# Interface variants of a minibinder against a bacterial CENP-V/GFA domain-containing protein

The target is a bacterial CENP-V/GFA domain-containing protein.

Target sequence: MSDSHEKVAKCLCGAVKVTVATVNPKFTVCHCDTCRTWGGGPFFAVQCGTEVTIESNESVKEYDSSPWASRGFCSECGTHLFYRLKKTGSYNMPVGLFPQLEGLVMNMQYFSNQRPEYYCFSNQTAEMTEAEIKAYFASQV

Starting binder sequence: NMYLYYLKRRAQDVIMELPKEDHDDGLHALLMILANAGDNDEKAMRDIALLIEVLEALREERRRERRRRGGSQ

Computed backbone of the complex, before any changes:
Amino acid sequence: MSDSHEKVAKCLCGAVKVTVATVNPKFTVCHCDTCRTWGGGPFFAVQCGTEVTIESNESVKEYDSSPWASRGFCSECGTHLFYRLKKTGSYNMPVGLFPQLEGLVMNMQYFSNQRPEYYCFSNQTAEMTEAEIKAYFASQV
Amino acid sequence: NMYLYYLKRRAQDVIMELPKEDHDDGLHALLMILANAGDNDEKAMRDIALLIEVLEALREERRRERRRRGGSQ
């Protein structure tokens, strides 16, 4: 049975505390231009679901990055906190917010065709280009 | 689950009909829904349906905007 212990993330200055009921330890990486612009590198995203509680909500600012999603950060220190789907309420959070979490595994790299030449990872993971993502949805799952 | 398969394909179809600048972010959202749902097919179906509603509304808004800007009237 999976562990349901709460996980706590804090921004650098401490003004924002985010409590997450469950965390999928198999995190994903997005190399797309938007994610790299937002965070200064690819987005190492932990899936946190919908059971997410933010304390000191007044210190969280959200940027509506698309009609379906916003990106949240601490208004005091700028720490990036989440990518959230507005209609579903689901959160993806930077893996670095959980320094005490064990068992984390880089599971998949998305938009690998947009990964710039100046980096790659030495560990072996599955990767999908944009074209492969499109093909995946065009075929049986 | 054939309905889940249908919703996945429909979501991608609508994303591909949007302007190209929306494709990556739309696919990102769809991948995120699947990753957050895991093996919970019911959650995946509900969340994809919600995404489709937003995508279809955006597609229709963009169609109206193009007609207005294009002066095809």

All structures and binding outcomes come from computational models of the interface, and none is measured.

## Contacts around target Trp68, Thr88 and Ala138

When introduced into the starting binder, Ala29→Met is predicted to leave binding essentially unchanged. Ala29, in binder helix 2, rests against target Trp68. Methionine keeps that contact and also reaches target Ala69, Tyr83 and Leu85, while binder Met32 loses target Leu85, Ser90 and Tyr91. The longer side chain seems to redistribute packing without a net gain, and the starting design remains the running best.

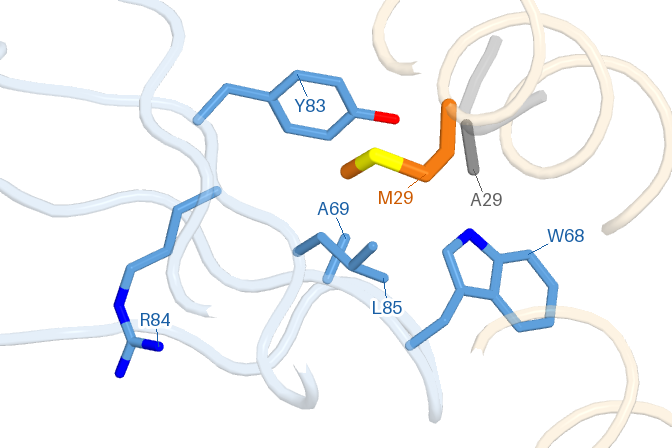
Binder Ala29→Met, with the old side chain in gray, the new one in orange, and target Trp68, Ala69, Tyr83 and Leu85 in blue. Here and below, any dashes link polar atoms that lie close in one sampled model; a bond that most other predictions lack is treated as absent in the text.

With Leu50→Glu, predicted target engagement falls below that of the running best. Leu50, in binder helix 3, lies against target Lys87 and Thr88, whereas glutamate touches only Lys87 and forms no salt bridge with it. Nonpolar cover for this target loop appears more useful than an opposite charge beside the lysine.

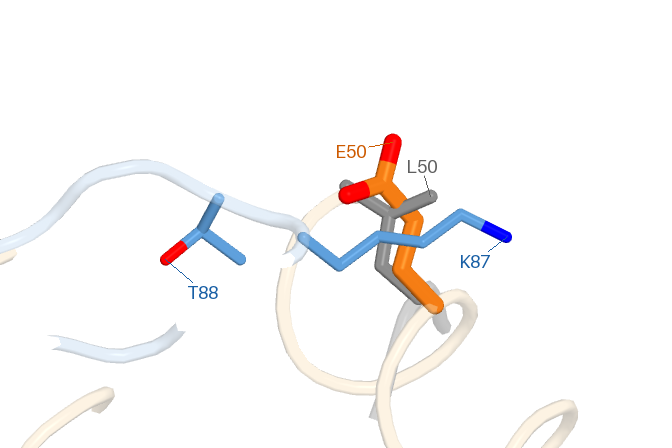
Binder Leu50→Glu beside target Lys87 and Thr88.

If the binder takes on Asp47→Thr, its engagement with the target is expected to be impaired. Both side chains contact target Thr88 from helix 3. Elsewhere, hydrogen bonds are lost from binder Arg9 to the target Ala138 backbone and from binder Asn36 to target Asn92, although binder Asp25 gains a salt bridge with target Arg71. These mixed, indirect shifts offer no clear cause.

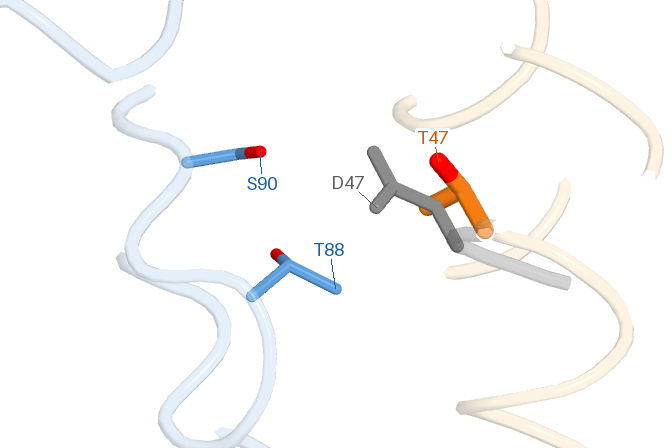
Binder Asp47→Thr with target Thr88 and Ser90.

Introduced into this binder, Ala29→Leu is predicted to impair binding severely. Leucine contacts target Leu85 as well as Trp68, but the backbone of binder Asp25 loses its hydrogen bond to that tryptophan, and binder Met32 loses target Leu85 and Ser90. Since methionine is tolerated here, shape probably matters more than size alone: a branched side chain has fewer ways to fit a narrow space.

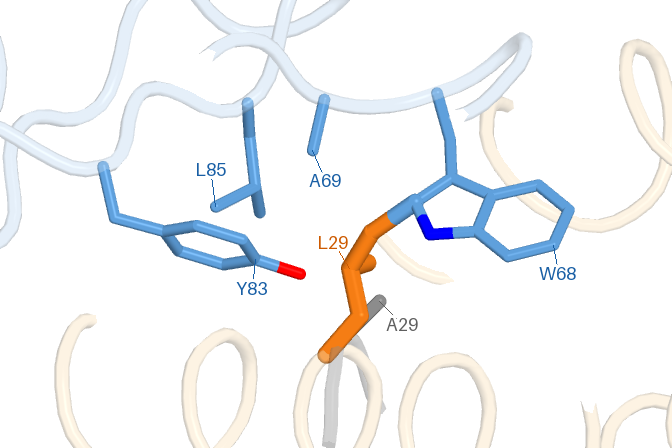
Binder Ala29→Leu among target Trp68, Ala69, Tyr83 and Leu85.

For Arg9→His, modelled engagement is comparable to that of the running best. Arg9, in binder helix 1, lies against target Ala138 and hydrogen bonds to its backbone. Histidine does both and adds a bond to the target Phe137 backbone. Arginine thus seems replaceable here, but the change brings no advantage and is not kept.

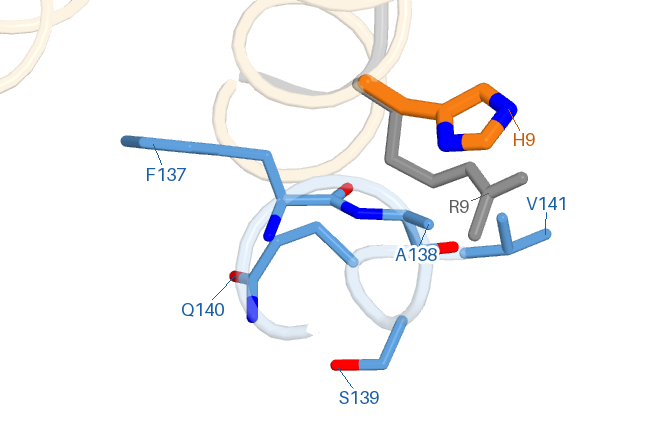
Binder Arg9→His alongside target residues Phe137 to Val141.

Should the binder take on Leu51→Lys, its engagement is expected to be greatly impaired. Leu51, in helix 3, is one of several nonpolar binder residues gathered around target Trp68. The variant cannot be placed reliably on the target, so its contacts are unknown. A plausible reading is that lysine puts a charge, costly to remove from water, into a hydrophobic cluster on which docking depends.

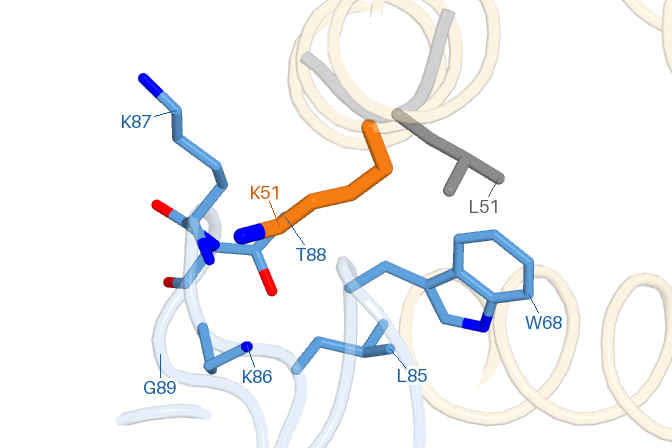
Binder Leu51→Lys laid onto the earlier design's pose, with target Trp68 and Leu85 to Gly89.

## Contacts around target Phe111, Phe137 and Trp68

When introduced into this binder, Asp24→Gln is predicted to improve binding. Asp24, in helix 2, contacts target Phe111 and hydrogen bonds to target Gln114, but sits close to the like charge of target Glu130. Glutamine keeps both favorable contacts, adds packing against target Cys32, and hydrogen bonds to target Asp33 and Thr34.

The neutral amide probably helps both by relieving repulsion and by donating hydrogen bonds, which a charged carboxylate cannot do. Binder Asp25 loses its bond to target Tyr83 without cancelling the gain. This design becomes the running best, and Gln24 is carried forward.

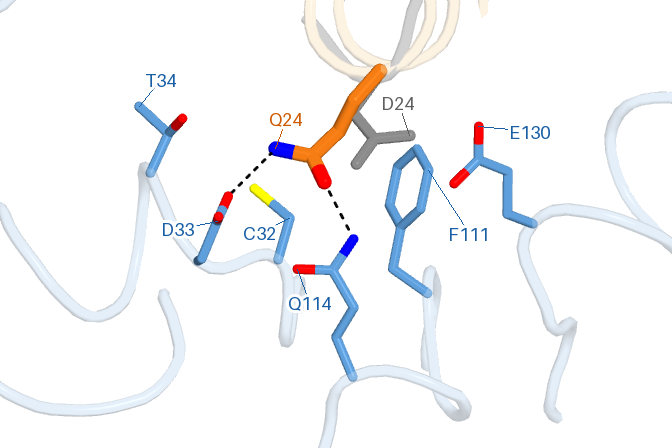
Binder Asp24→Gln with target Cys32, Asp33, Thr34, Phe111, Gln114 and Glu130.

Arg9→Thr leaves predicted engagement comparable to that of the new running best. Arginine hydrogen bonds to the backbone of target Ala138 and Gln140, while the shorter threonine only grazes target Phe137 and Gln140. Those bonds appear to contribute little, perhaps because water can satisfy the same groups. The binder keeps Arg9.

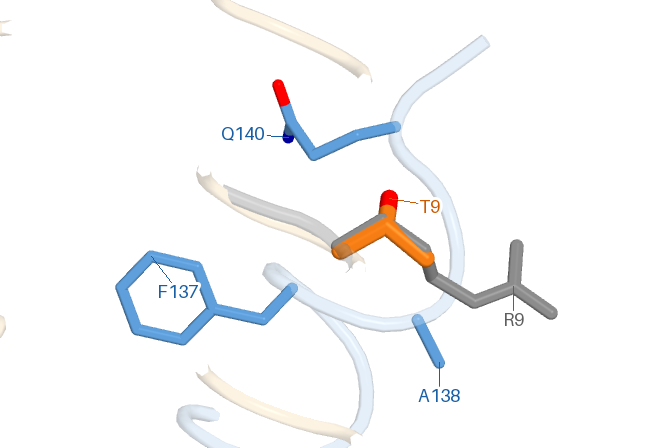
Binder Arg9→Thr near target Phe137, Ala138 and Gln140.

If the binder adopts Leu34→Tyr, engagement is expected to weaken. Leu34, in helix 2, sits against target Phe137. Tyrosine instead touches and hydrogen bonds to target Tyr136, and binder Lys8 loses its own bond to that residue. The change seems to trade one hydrogen bond for another while giving up useful hydrophobic contact with the phenylalanine.

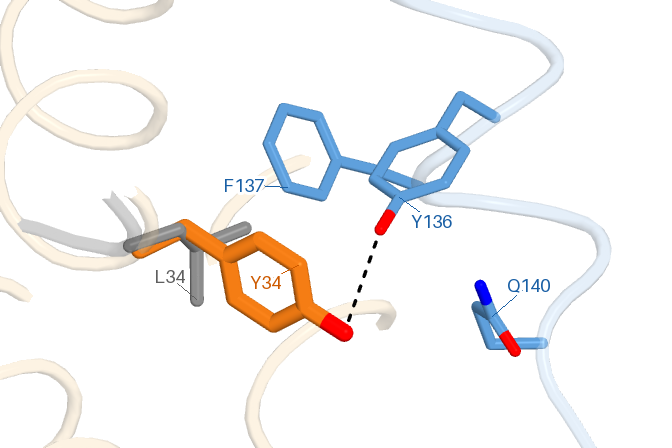
Binder Leu34→Tyr beside target Tyr136, Phe137 and Gln140.

Placed in this binder, Ala29→Trp is predicted to impair binding. Tryptophan retains the contact with target Trp68, reaches target Ser66 and hydrogen bonds to target Tyr83. However, hydrogen bonds from binder Lys8, Gln24 and the Asp25 backbone to target Tyr136, Thr34 and Trp68, respectively, disappear. Making room for the rigid ring probably disturbs the seating of the binder.

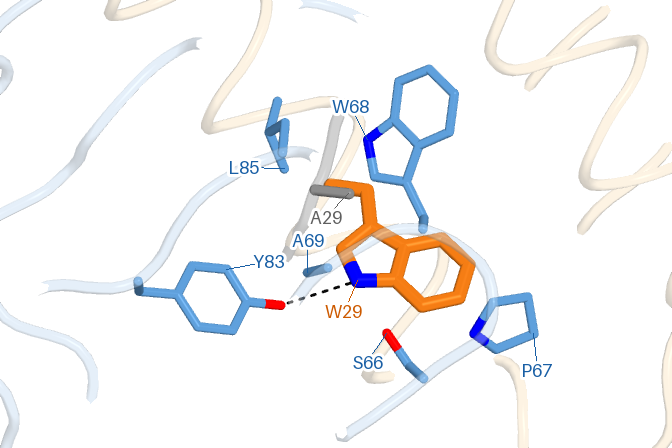
Binder Ala29→Trp with target Ser66 to Ala69, Tyr83 and Leu85.

The computed effect of His23→Tyr is reduced engagement relative to the running best. Either residue, in binder helix 2, makes only glancing contact with target Glu130 and Lys134, so the local contacts do not explain the result. The cost may be indirect, since binder Gln24 loses its bond to target Thr34 and binder Leu58 loses contact with target Trp68.

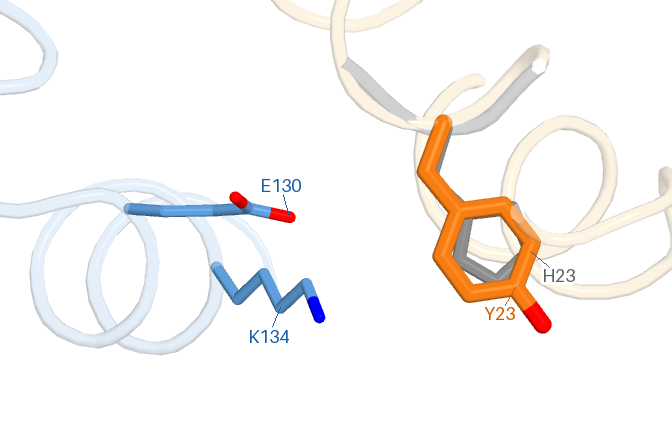
Binder His23→Tyr near target Glu130 and Lys134.

## The target segment from Thr88 to Asn92

If the binder, now carrying Gln24, takes on Asp47→Thr, engagement is again expected to be impaired. The contact with target Thr88 persists, but further along helix 3, binder Val54 loses target Pro67 and Trp68, and binder Leu58 also leaves that tryptophan. The lost contacts differ between the two backgrounds, so the mechanism is uncertain. The β-branched threonine may alter how the helix sits, or the acidic charge may itself be useful.

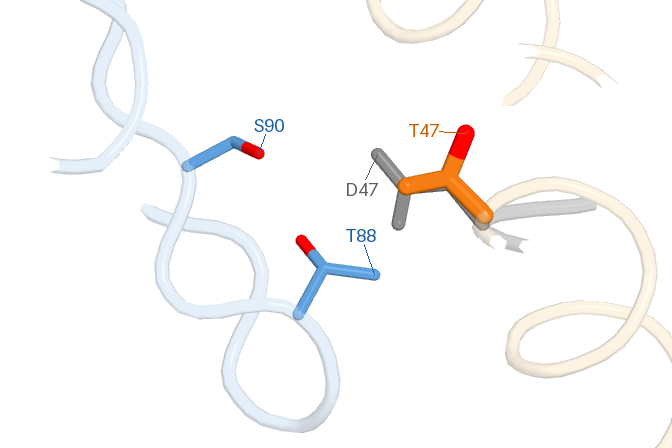
Binder Asp47→Thr in the Gln24 background, with target Thr88 and Ser90.

When introduced into this binder, Asn36→Gln has no appreciable effect on predicted binding. Asn36, in helix 2, lies against target Gln47 and hydrogen bonds to target Asn92 and the Gly49 backbone. Glutamine preserves all of these, touches target Ser90 and bonds to the target Tyr91 backbone. Either amide seems to suit the site, with the added contacts perhaps offset by greater flexibility, and Asn36 stays.

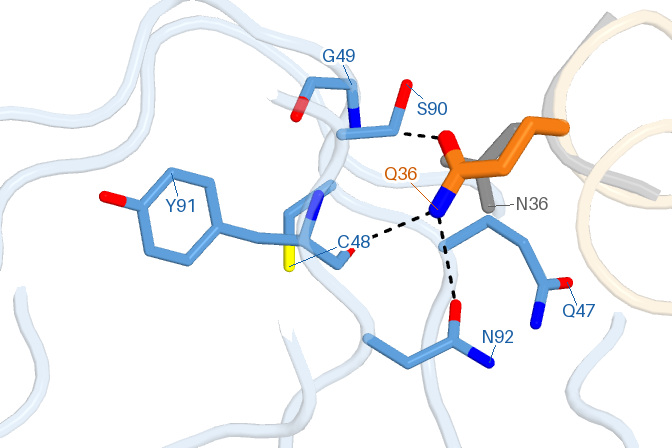
Binder Asn36→Gln with target Gln47 to Gly49 and Ser90 to Asn92.

With Met32→Ser, modelled engagement stays comparable to that of the running best. Met32, in binder helix 2, spreads across target Tyr83, Leu85, Ser90, Tyr91 and Asn92, whereas serine simply hydrogen bonds to Asn92. Either that bond compensates, or the methionine packing is worth less than its extent suggests. The change is not carried forward.

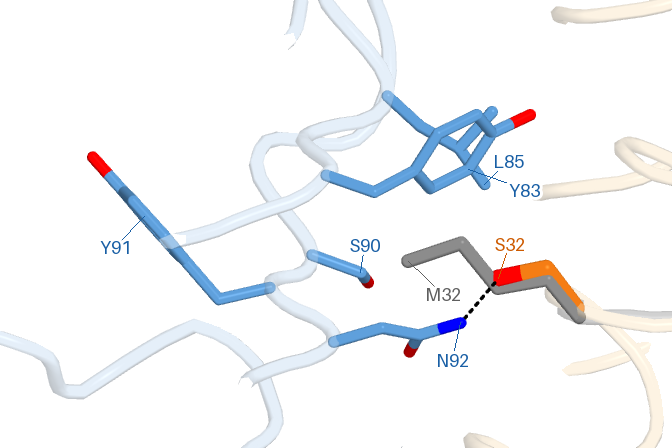
Binder Met32→Ser facing target Tyr83, Leu85, Ser90, Tyr91 and Asn92.

## Binder helices 1 and 2 against the target

Should the binder take on Met16→Trp, its engagement is expected to decline. Both residues contact target Lys134 from helix 1, and nothing shifts elsewhere, so the contacts leave the outcome unexplained. The bulky ring finds no new partner and may conform less readily than methionine to the lysine.

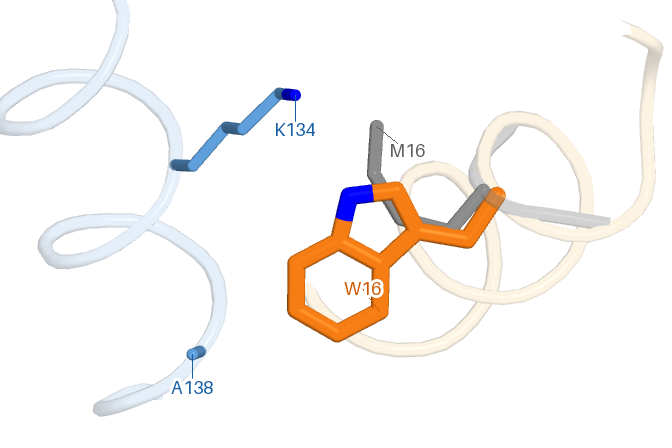
Binder Met16→Trp beside target Lys134 and Ala138.

Introduced into this binder, Lys8→Met is predicted to leave binding about the same. Lys8, in helix 1, hydrogen bonds to target Tyr136 and touches target Phe137 and Gln140. Methionine lies against both aromatic residues without the bond, while binder His28 gains a hydrogen bond to target Tyr83. A long, flexible chain appears sufficient at position 8, charged or not, and Lys8 is retained.

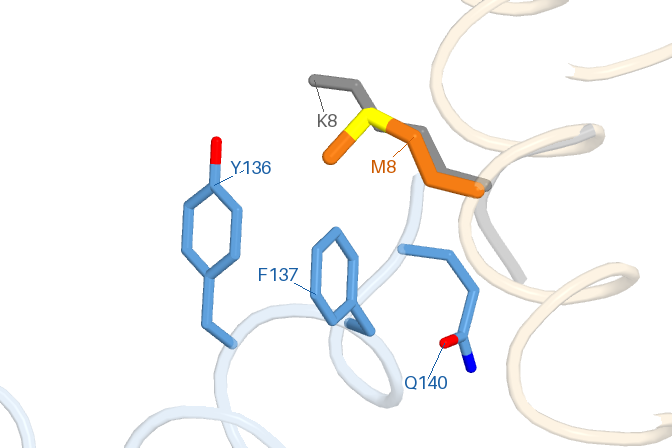
Binder Lys8→Met with target Tyr136, Phe137 and Gln140.

Ala29→Tyr reduces predicted engagement relative to the running best. Tyrosine adds target Leu85 to the existing Trp68 contact, but binder Gln24 loses its bond to target Thr34, and binder Met32 loses target Ser90 and Tyr91. As with leucine and tryptophan, the likely difficulty is bulk that cannot bend out of the way as methionine can.

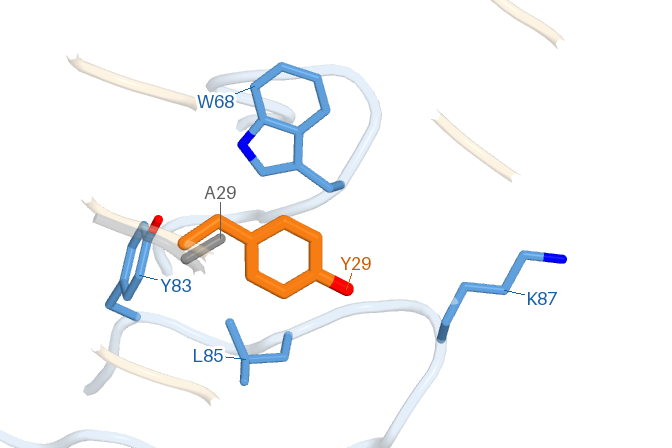
Binder Ala29→Tyr among target Trp68, Tyr83, Leu85 and Lys87.

If the binder adopts Gln24→His, engagement is expected to be impaired. Glutamine contacts target Cys32 and Phe111 and hydrogen bonds to target Asp33, Thr34 and Gln114. Histidine makes none of these bonds and merely brushes target Phe111, Gln114 and Glu130. Because it also lacks a negative charge, the comparison suggests that the reach and geometry of the amide matter in their own right. Gln24 stays.

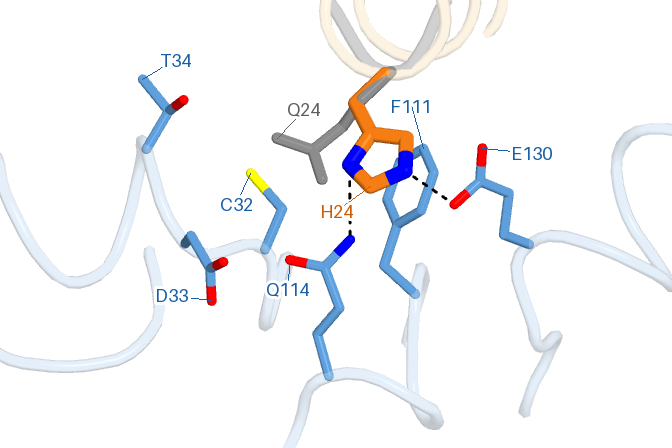
Binder Gln24→His with target Cys32, Asp33, Thr34, Phe111, Gln114 and Glu130.

When introduced into this binder, Gln12→Phe is predicted to improve binding. Gln12, in helix 1, touches target Phe137 and hydrogen bonds to the target Lys134 backbone. Phenylalanine gives up the bond and lies across target Lys134, Phe137 and Ala138. Binder Leu27 also reaches target Phe137, and binder His28 bonds to target Tyr83, although binder Met32 loses target Leu85, Ser90 and Tyr91.

On this target helix, an aromatic ring, an alanine methyl group and the aliphatic part of a lysine offer a largely nonpolar surface, which probably suits phenylalanine better than an amide. The design becomes the running best.

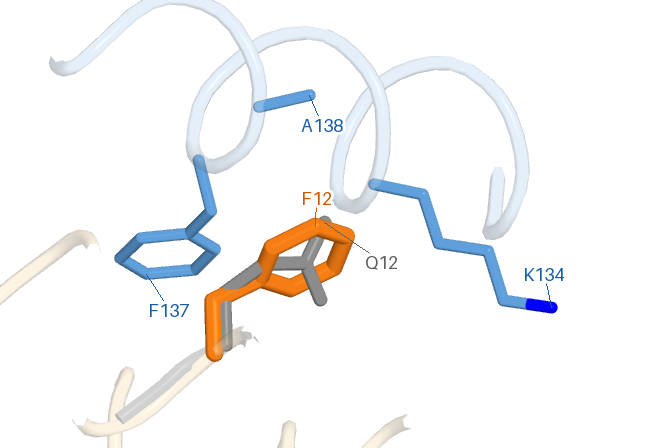
Binder Gln12→Phe against target Lys134, Phe137 and Ala138.

## The interface as a whole

The best design overall carries Gln12→Phe/Asp24→Gln. Its predicted binding is far better than that of the starting design, and its interface is modelled with confidence.

Final binder sequence: NMYLYYLKRRAFDVIMELPKEDHQDGLHALLMILANAGDNDEKAMRDIALLIEVLEALREERRRERRRRGGSQ

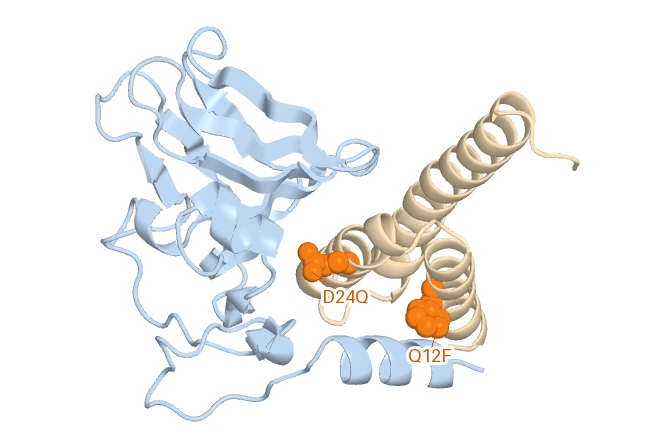
The whole final complex, with the target in pale blue, the binder in pale orange, and the side chains from Gln12→Phe/Asp24→Gln as orange spheres.

The predictions favor a binder that covers two hydrophobic regions of this target. Around target Phe137, they favor phenylalanine over glutamine at binder position 12 and leucine over tyrosine at 34. Around target Trp68 and the Lys87–Thr88 loop, they favor leucine at binder positions 50 and 51, where the charged replacements fare worse, greatly so at 51. Binder Leu27, Leu30 and Leu31 complete the first region and Val54, Leu55 and Leu58 the second, although no design tests them directly.

The clearest polar preference is at binder position 24, where glutamine provides a neutral amide that reaches target Asp33, Thr34 and Gln114 without repelling target Glu130. Binder position 29 is best kept small or flexible, as alanine or methionine. Binder positions 8, 9, 32 and 36 accept the replacements tried, and extra contacts there do not by themselves improve predicted binding.

The predictions argue against aspartate or histidine at binder position 24, leucine or aromatic bulk at 29, and charge in place of the helix 3 leucines at 50 and 51. For less evident reasons, they also disfavor tryptophan at 16, tyrosine at 23 and threonine at 47.